# Designing a minibinder against a BLUF domain-containing protein from Paracoccaceae

Target sequence: MEHLFTASYRSLARLEHPVDDIAAILTRSQERNRFFGITSLLLFDGRFFLQTIEGPARHVRELLSCIMTDSRHDDVVPFGISDIAERRFPAWQLKLIGPNASAQIAPDLPVMAFTEERLCEVHRSARALARTPVFRTSRRRPGGLI

Starting minibinder: MKVTINGIEFDIEFEYPDQEDDPPFSALIAKADYERNGRVHSLAHVALGVKPTEERKEELLKKLYEKMLEVASQ

Predicted complex (target, then binder):
């Protein structure tokens, strides 16, 4: 039986080139998270990050440690750290919620209460807005493959 | 889609942005999964702020293929 762990944080982004920097984060996270069995959600509202990571406890703790010292953000506030019975985002190595959607889901992100209740509300809203891409195995329609 | 290079089988897929995603941050993701020594690995390239046109998918696939060749030559 897999022992699952979760951790969240809110931070102040320090990106020189936000679009390129976030593309690099997404690229690395797809590869790293697949390997370590991590699934996650990342909100970026244009100023702040909110991220929830989940997976095997050792790997979640190791990733959180790396996050705490990452130079691409400051003022990192970890919270929502616990064991969990099942994944909240099993389909997403990392799902990005950009500024417009983040303003809908978590307009309070700059002054967010660091509570489980508020975090769960954000998670529900994110899952309701974001959809798993239809082409997990190949594609949902013809064309576009080699 | 499956591609084999030097005996390594890569399972390639694309993840497309939703129409209502933030355009500068809407993500087109190309991934190639492969197995080595009983472990699953993933190679990826992500493009933000682009429409998922055939041209953009070809660009991502070319970059992904470069990574696949690197892995297969090890």
């Amino acid at each position: 039986m897999e022992h699952l762990f979760t951790a969240s944080y809110r931070s102040l982004a320090r990106l020189e080139h936000p679009v390129d920097d976030i593309a690099a984060i997404l690229t690395r996270s797809q590869e790293r998270n697949r390997f370590f069995g991590i699934t996650s959600l990342l909100l970026f509202d244009g100023r702040f990050f909110l991220q929830t990571i989940e997976g095997p406890a050792r790997h979640v703790r190791e990733l959180l440690s790396c996050i705490m010292t990452d130079s691409r953000h400051d003022d990192v506030v970890p919270f929502g750290i616990s064991d969990i019975a099942e994944r909240r985002f099993p389909a997403w190595q990392l799902k990005l919620i950009g500024p417009n959607a983040s303003a809908q889901i978590a307009p309070d992100l700059p002054v967010m209460a660091f509570t489980e209740e508020r975090l769960c509300e954000v998670h529900r809203s994110a899952r309701a807005l974001a959809r798993t891409p239809v082409f997990r195995t190949s594609r949902r329609r013809p064309g576009g493959l080699i | 889609m499956k591609v084999t290079i030097n005996g390594i089988e890569f399972d390639i897929e694309f993840e497309y942005p939703d129409q209502e995603d933030d355009p500068p941050f809407s993500a087109l993701i190309a991934k190639a999964d492969y197995e080595r020594n009983g472990r699953v690995h993933s190679l990826a390239h992500v493009a933000l702020g682009v429409k998922p046109t055939e041209e953009r998918k070809e660009e991502l696939l070319k970059k992904l293929y470069e990574k696949m060749l690197e892995v297969a030559s090890q």

Every structure and every effect on binding described here is a computed prediction, not a measurement.

## The strands beside the target helix

Problem: Binder A27, on strand 3, only grazes target L26. What does the substitution A27E do?

Solution: The candidate is predicted to bind better and becomes the parent, the design on which further substitutions are made. In a shifted pose, E27 rests against target L26 and hydrogen-bonds to the target backbone at L96. Binder L48 also reaches L26. The longer side chain probably spans a gap that alanine cannot.

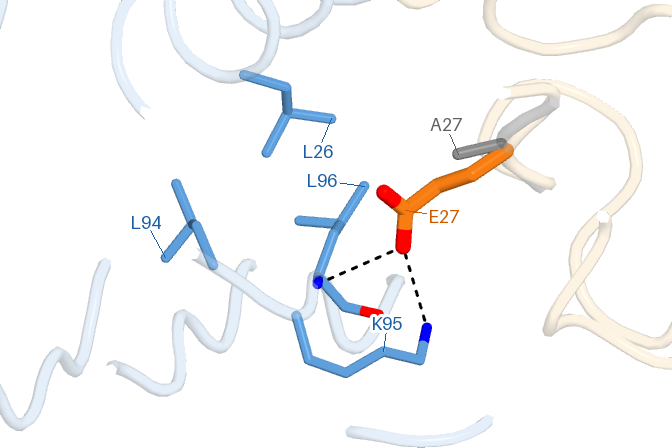
A27E near target L26, K95 and L96, with the old side chain gray, the new one orange and target residues blue. Each close-up shows one of several predicted models, with close polar atoms joined by dashes; some don't hold up in repeat predictions, and the text doesn't count them.

Problem: On strand 4, binder V46 lies against target L26 and T27, with a backbone hydrogen bond to T27. How does V46S fare?

Solution: It ranks far lower than the parent. No reliable complex emerges, but serine plausibly offers too little nonpolar surface to cover this part of the helix.

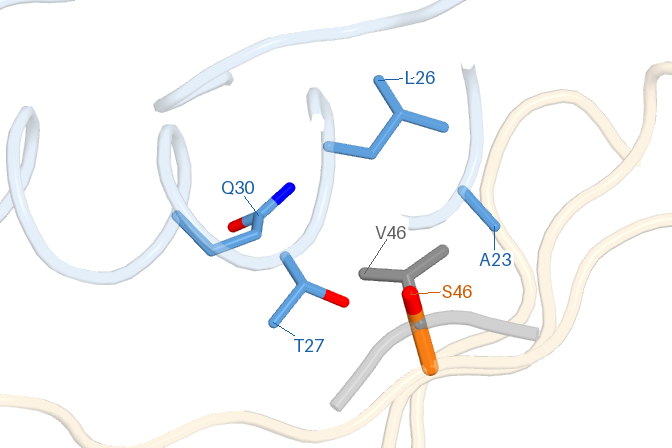
V46S laid onto the parent's pose, beside target L26 and T27.

Problem: What if V46F instead presents an aromatic ring to target L26 and T27?

Solution: This candidate is also expected to be a far weaker binder, and its placement is uncertain. Since both serine and phenylalanine lose, the site seems to need a side chain that is compact as well as nonpolar.

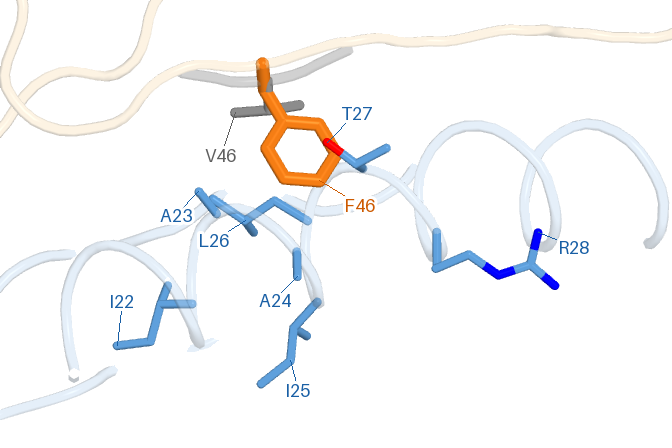
V46F laid onto the parent's pose, near target A23, L26 and T27.

Problem: Binder L48, also on strand 4, nestles among target V19, I22, A23, L26 and L96. What follows from L48K?

Solution: The candidate is predicted to bind far worse, with no dependable pose. The likely cost is burying a charge among hydrocarbon side chains that cannot replace its surrounding water.

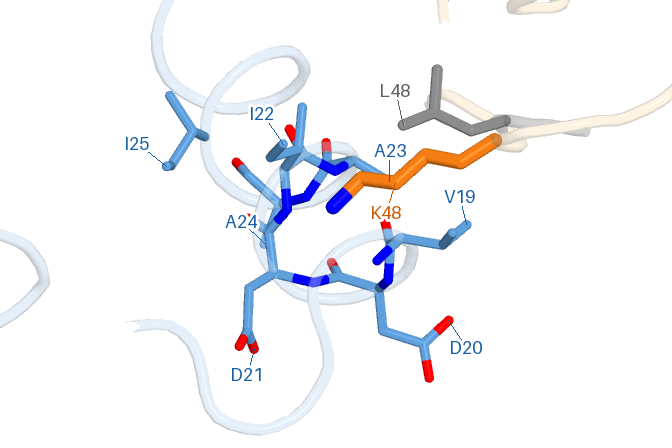
L48K laid onto the parent's pose, near target V19, I22 and A23.

## The polar patch and its neighbours

Problem: Binder loop residue D18 brushes target K95, strand 3's K31 hydrogen-bonds to target Q30 and Q93, and strand 4's S42 meets target R34. How do D18N, K31L and S42R perform together?

Solution: They rank far lower, and the complex cannot be modelled with confidence. Leucine cannot make lysine's side-chain hydrogen bonds, which may matter, but the three effects are not separable.

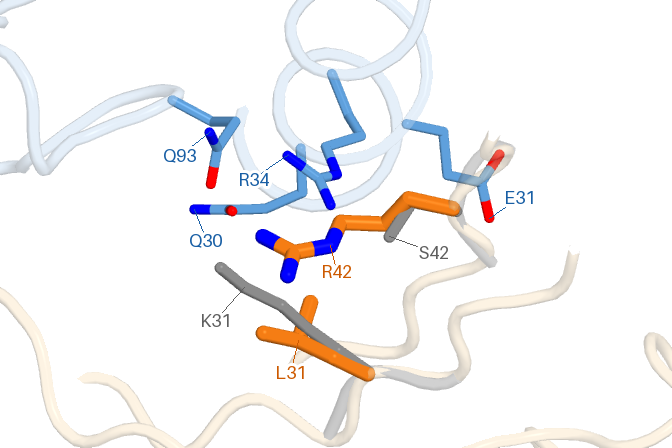
S42R and K31L on the parent's pose, with target Q30, E31, R34 and Q93.

Problem: K31Y, R39Y and P52N come together. Binder K31 bonds to target Q30 and Q93, R39 on strand 4 contacts target F35 and hydrogen-bonds to its backbone, and loop residue P52 has no lasting partner. What is the result?

Solution: A far weaker binder is expected, with no trustworthy placement. Rigid rings may be poor replacements for flexible hydrogen-bond donors, though losing the proline could also contribute.

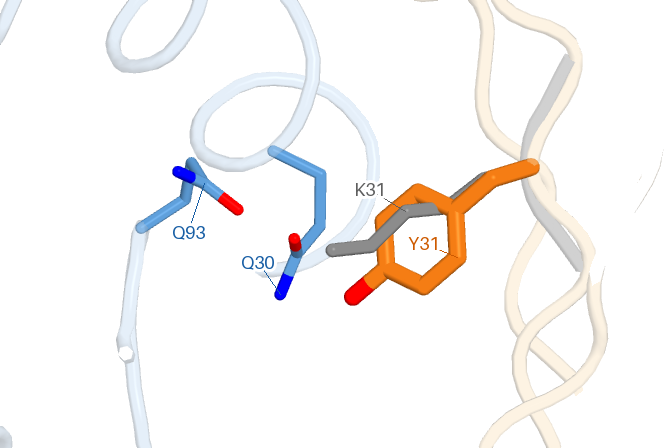
K31Y on the parent's pose, with target Q30 and Q93.

Problem: In the parent, E13 on strand 2 and loop residue E20 make no consistent target contact, while I29 on strand 3 leans on target Q30. Where do E13L, E20R and I29H lead?

Solution: The candidate ranks far lower. Its pose is unresolved, so contacts offer no explanation. One possibility is that the shift toward positive charge suits the target's basic residues poorly.

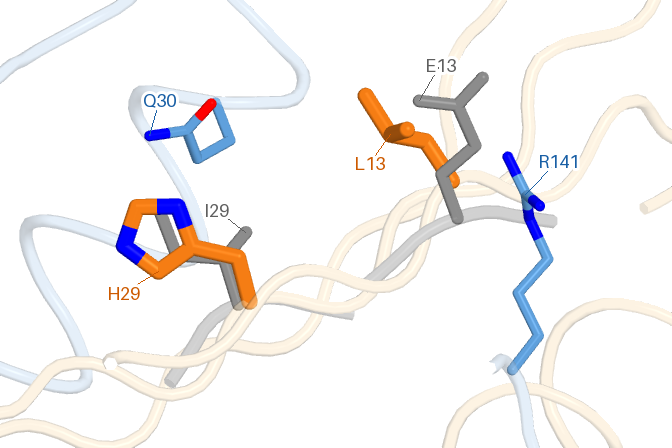
I29H and E13L on the parent's pose, with target Q30 and R141.

Problem: Binder E27 touches target L26 and bonds to the backbone of target L96. What happens when E27R reverses its charge?

Solution: The candidate is predicted to bind far worse. R27 still meets target L26 and bonds to the target backbone at L94, but sits close to the target's positive K95. The pose shifts, and binder Y16, D21 and D22 lose contacts. Repulsion is a likely cause, consistent with glutamate's advantage here.

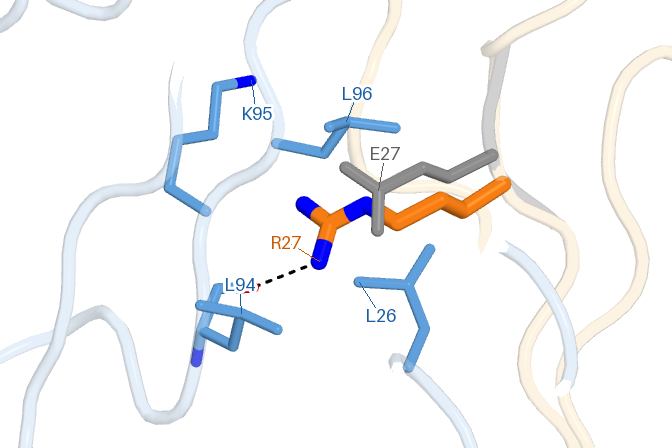
E27R with target L26, L94, K95 and L96.

## The binder's helix and the target's tail

Problem: Binder L61, in the helix, sits against target P142 and L145. Does L61F change the ranking?

Solution: It ranks about the same, and the parent stays. F61 has no persistent target contact, while binder E15 gains a salt bridge to target R136. Either these changes offset each other or the tail contact contributes little.

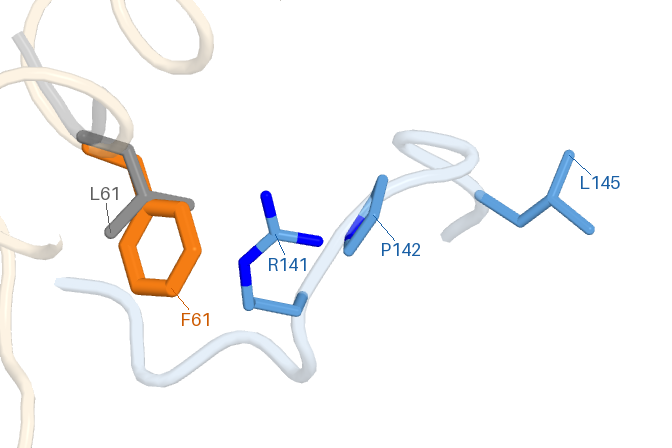
L61F with target R141, P142 and L145.

Problem: Binder K57, in the same helix, has no regular partner on the target. What should we expect from K57D?

Solution: The candidate is predicted to bind worse. D57 also lacks a partner, while binder E27 loses its contacts with target L26 and L96, and binder E15 gains target P133 and F135. Nothing local explains the outcome, although aspartate's low preference for helices could act indirectly.

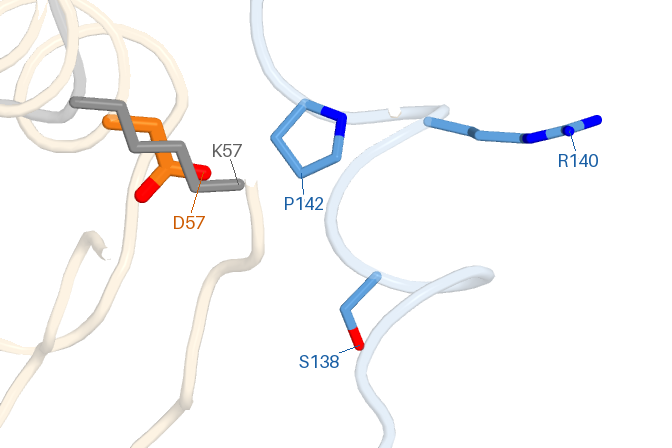
K57D with target S138, R140 and P142.

## The sheet and the acidic loop

Problem: Binder A44, on strand 4, contacts target Q30 and has a backbone hydrogen bond to target E31. How does A44T compare?

Solution: It ranks lower. T44 keeps both interactions and adds contact with E31, but binder D33 loses its salt bridge to target R34, and binder E27 its bond to target L96. The branched side chain may disturb a close fit.

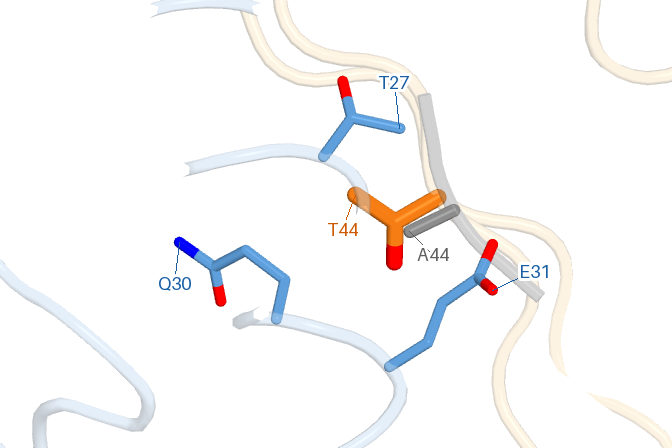
A44T with target T27, Q30 and E31.

Problem: Binder P17, on strand 2, makes only glancing contact with target K95. What comes of P17D?

Solution: The candidate is expected to be a stronger binder and becomes the parent, retaining A27E. D17 forms a salt bridge with K95, probably the source of the gain. Binder E27 loses its hydrogen bond to target L96, so that bond appears dispensable.

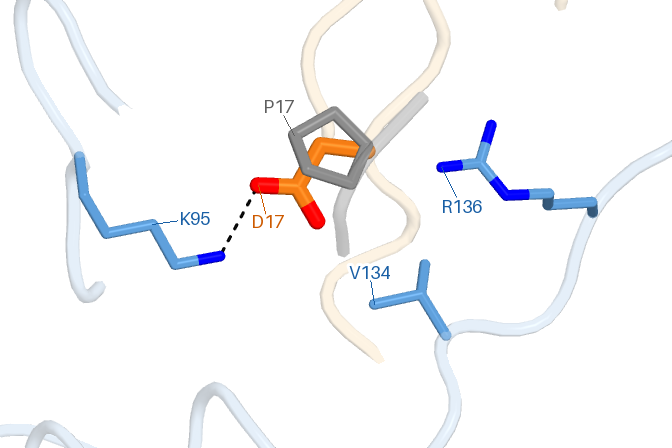
P17D with target K95, V134 and R136.

Problem: Binder D33 on strand 3 pairs with target R34, L43 on strand 4 skims target E31, and P52 has no stable contact. What do D33E, L43F and P52A do?

Solution: The combination ranks far below the parent. E33 keeps the salt bridge and F43 presses against target E31, but binder A44 loses its backbone hydrogen bond to E31. That loss may matter, though no single substitution can be blamed.

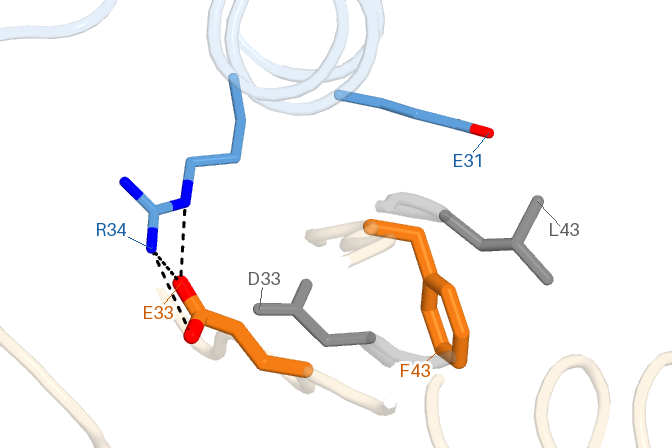
D33E and L43F with target E31 and R34.

Problem: Along binder strand 4, V40 lightly touches target R34 and F35, V46 meets target L26 and T27, and L48 covers target V19, I22, A23 and L26. How does a candidate with V40D, V46F and L48F fare?

Solution: It is predicted to bind far worse. D40 remains marginal, F46 adds target Q30 but loses the backbone bond to T27, and F48 retains only A23 and L26. Binder E27 and A44 lose packing too. The rings may hold the strand away from the helix, and V46F has already proved unfavorable alone.

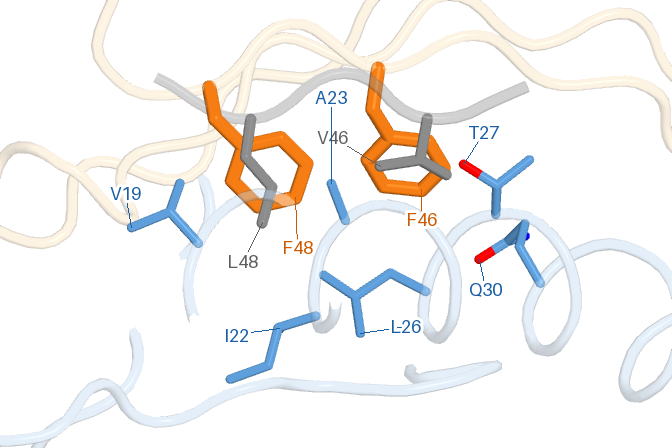
L48F and V46F with target V19, I22, A23, L26, T27 and Q30.

Problem: With binder L48 covering that same nonpolar patch, what does L48P do by itself?

Solution: A far weaker binder is expected. P48 keeps target A23 and L26 but loses V19 and I22, and the pose shifts at the expense of contacts from binder D22 and E27. Proline is short and distorts strands. Taken with the lysine and phenylalanine candidates, this suggests that leucine's shape matters along with its nonpolar character.

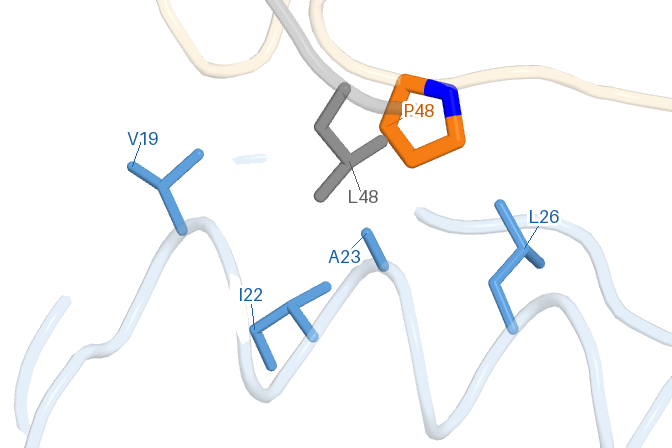
L48P with target V19, I22, A23 and L26.

Problem: Binder loop residue D22 lies against target G98, P99 and N100, hydrogen-bonding to the N100 side chain and the backbone of N100 and A101. What is the effect of D22P?

Solution: The candidate ranks lower. P22 touches only N100, and the pose moves. Binder Q19 and D21 lose hydrogen bonds, despite gains that include a salt bridge from binder E20 to target K95. Aspartate probably caps the start of this target helix by accepting bonds from exposed backbone NH groups, which proline's side chain cannot do.

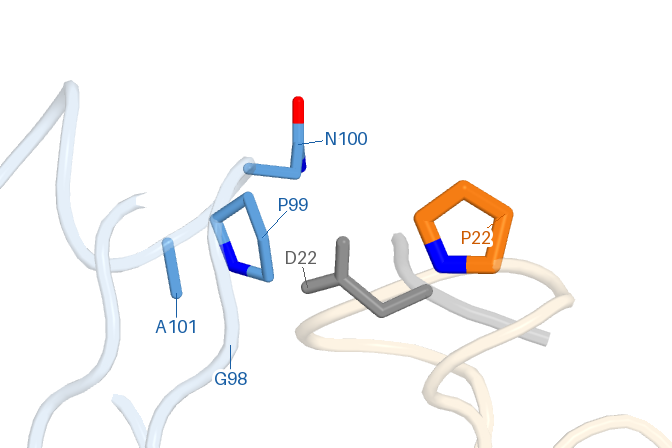
D22P with target G98, P99, N100 and A101.

## Around target Q30, R34 and Q93

Problem: Binder loop residue P24 just reaches target V19, I29 contacts target Q30, and S42 contacts target R34. Where do P24E, I29T and S42R rank together?

Solution: They rank higher, and all three pass into the parent. E24 settles against V19, and T29 keeps Q30. R42 hydrogen-bonds to target Q30 and Q93 and lies along Q30, E31 and R34, despite R34's like charge. These bonds may help, but credit belongs to the set. S42R also appears in an earlier losing combination, so context seems to matter.

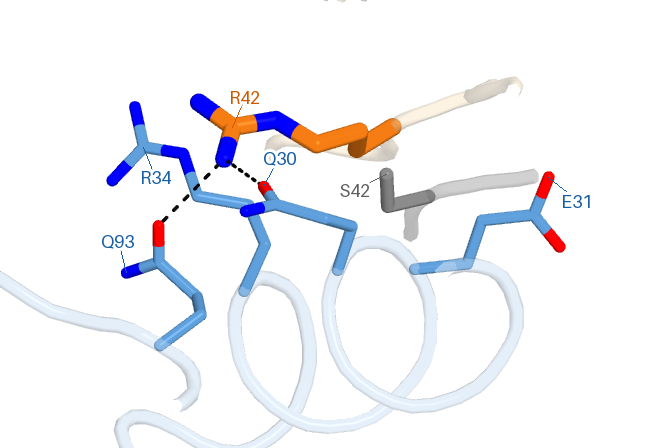
S42R with target Q30, E31, R34 and Q93.

Problem: Binder R42 bonds to target Q30 and Q93 while sitting near the target's positive R34. What does R42E change?

Solution: The candidate is predicted to bind about as well, and the parent stays. E42 forms a salt bridge with R34 and keeps a bond to Q93, but both it and binder T29 lose Q30. Other packing rearranges around binder D17, F25 and L48. One set of interactions apparently substitutes for another.

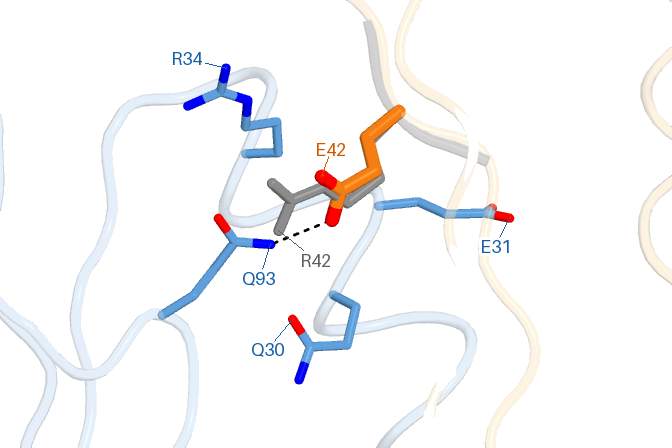
R42E with target Q30, E31, R34 and Q93.

## The whole interface

The best design carries P17D, P24E, A27E, I29T and S42R. It is predicted to bind far better than the starting minibinder, and its interface is modelled with confidence.

Final sequence: MKVTINGIEFDIEFEYDDQEDDPEFSELTAKADYERNGRVHRLAHVALGVKPTEERKEELLKKLYEKMLEVASQ

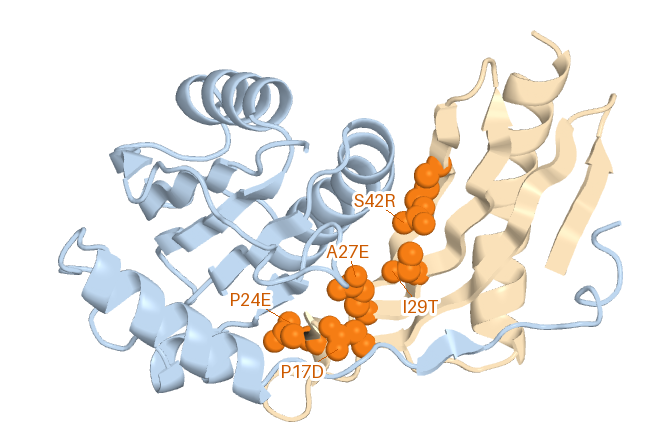
The final complex, with the target pale blue, the binder pale orange and side chains that differ from the start as orange spheres.

What does this target want from a binder? Against its nonpolar helix face, the predictions favor leucine at binder position 48, compact valine at 46 and small alanine at 44, preserving the backbone bonds to target T27 and E31. Binder F25 also covers this patch, though no candidate tests it.

The predictions also favor well-placed acidic residues on the binder: D22 at the start of the target helix bearing N100, D17 paired with target K95, and E27 beside target L26. Binder position 42 accepts arginine or glutamate, both long enough to bond to target Q93, while position 61 tolerates phenylalanine.

They argue against a positive charge at binder position 27, lysine or proline at 48, serine or a bulky ring at 46, threonine at 44, proline at 22 and aspartate at 57.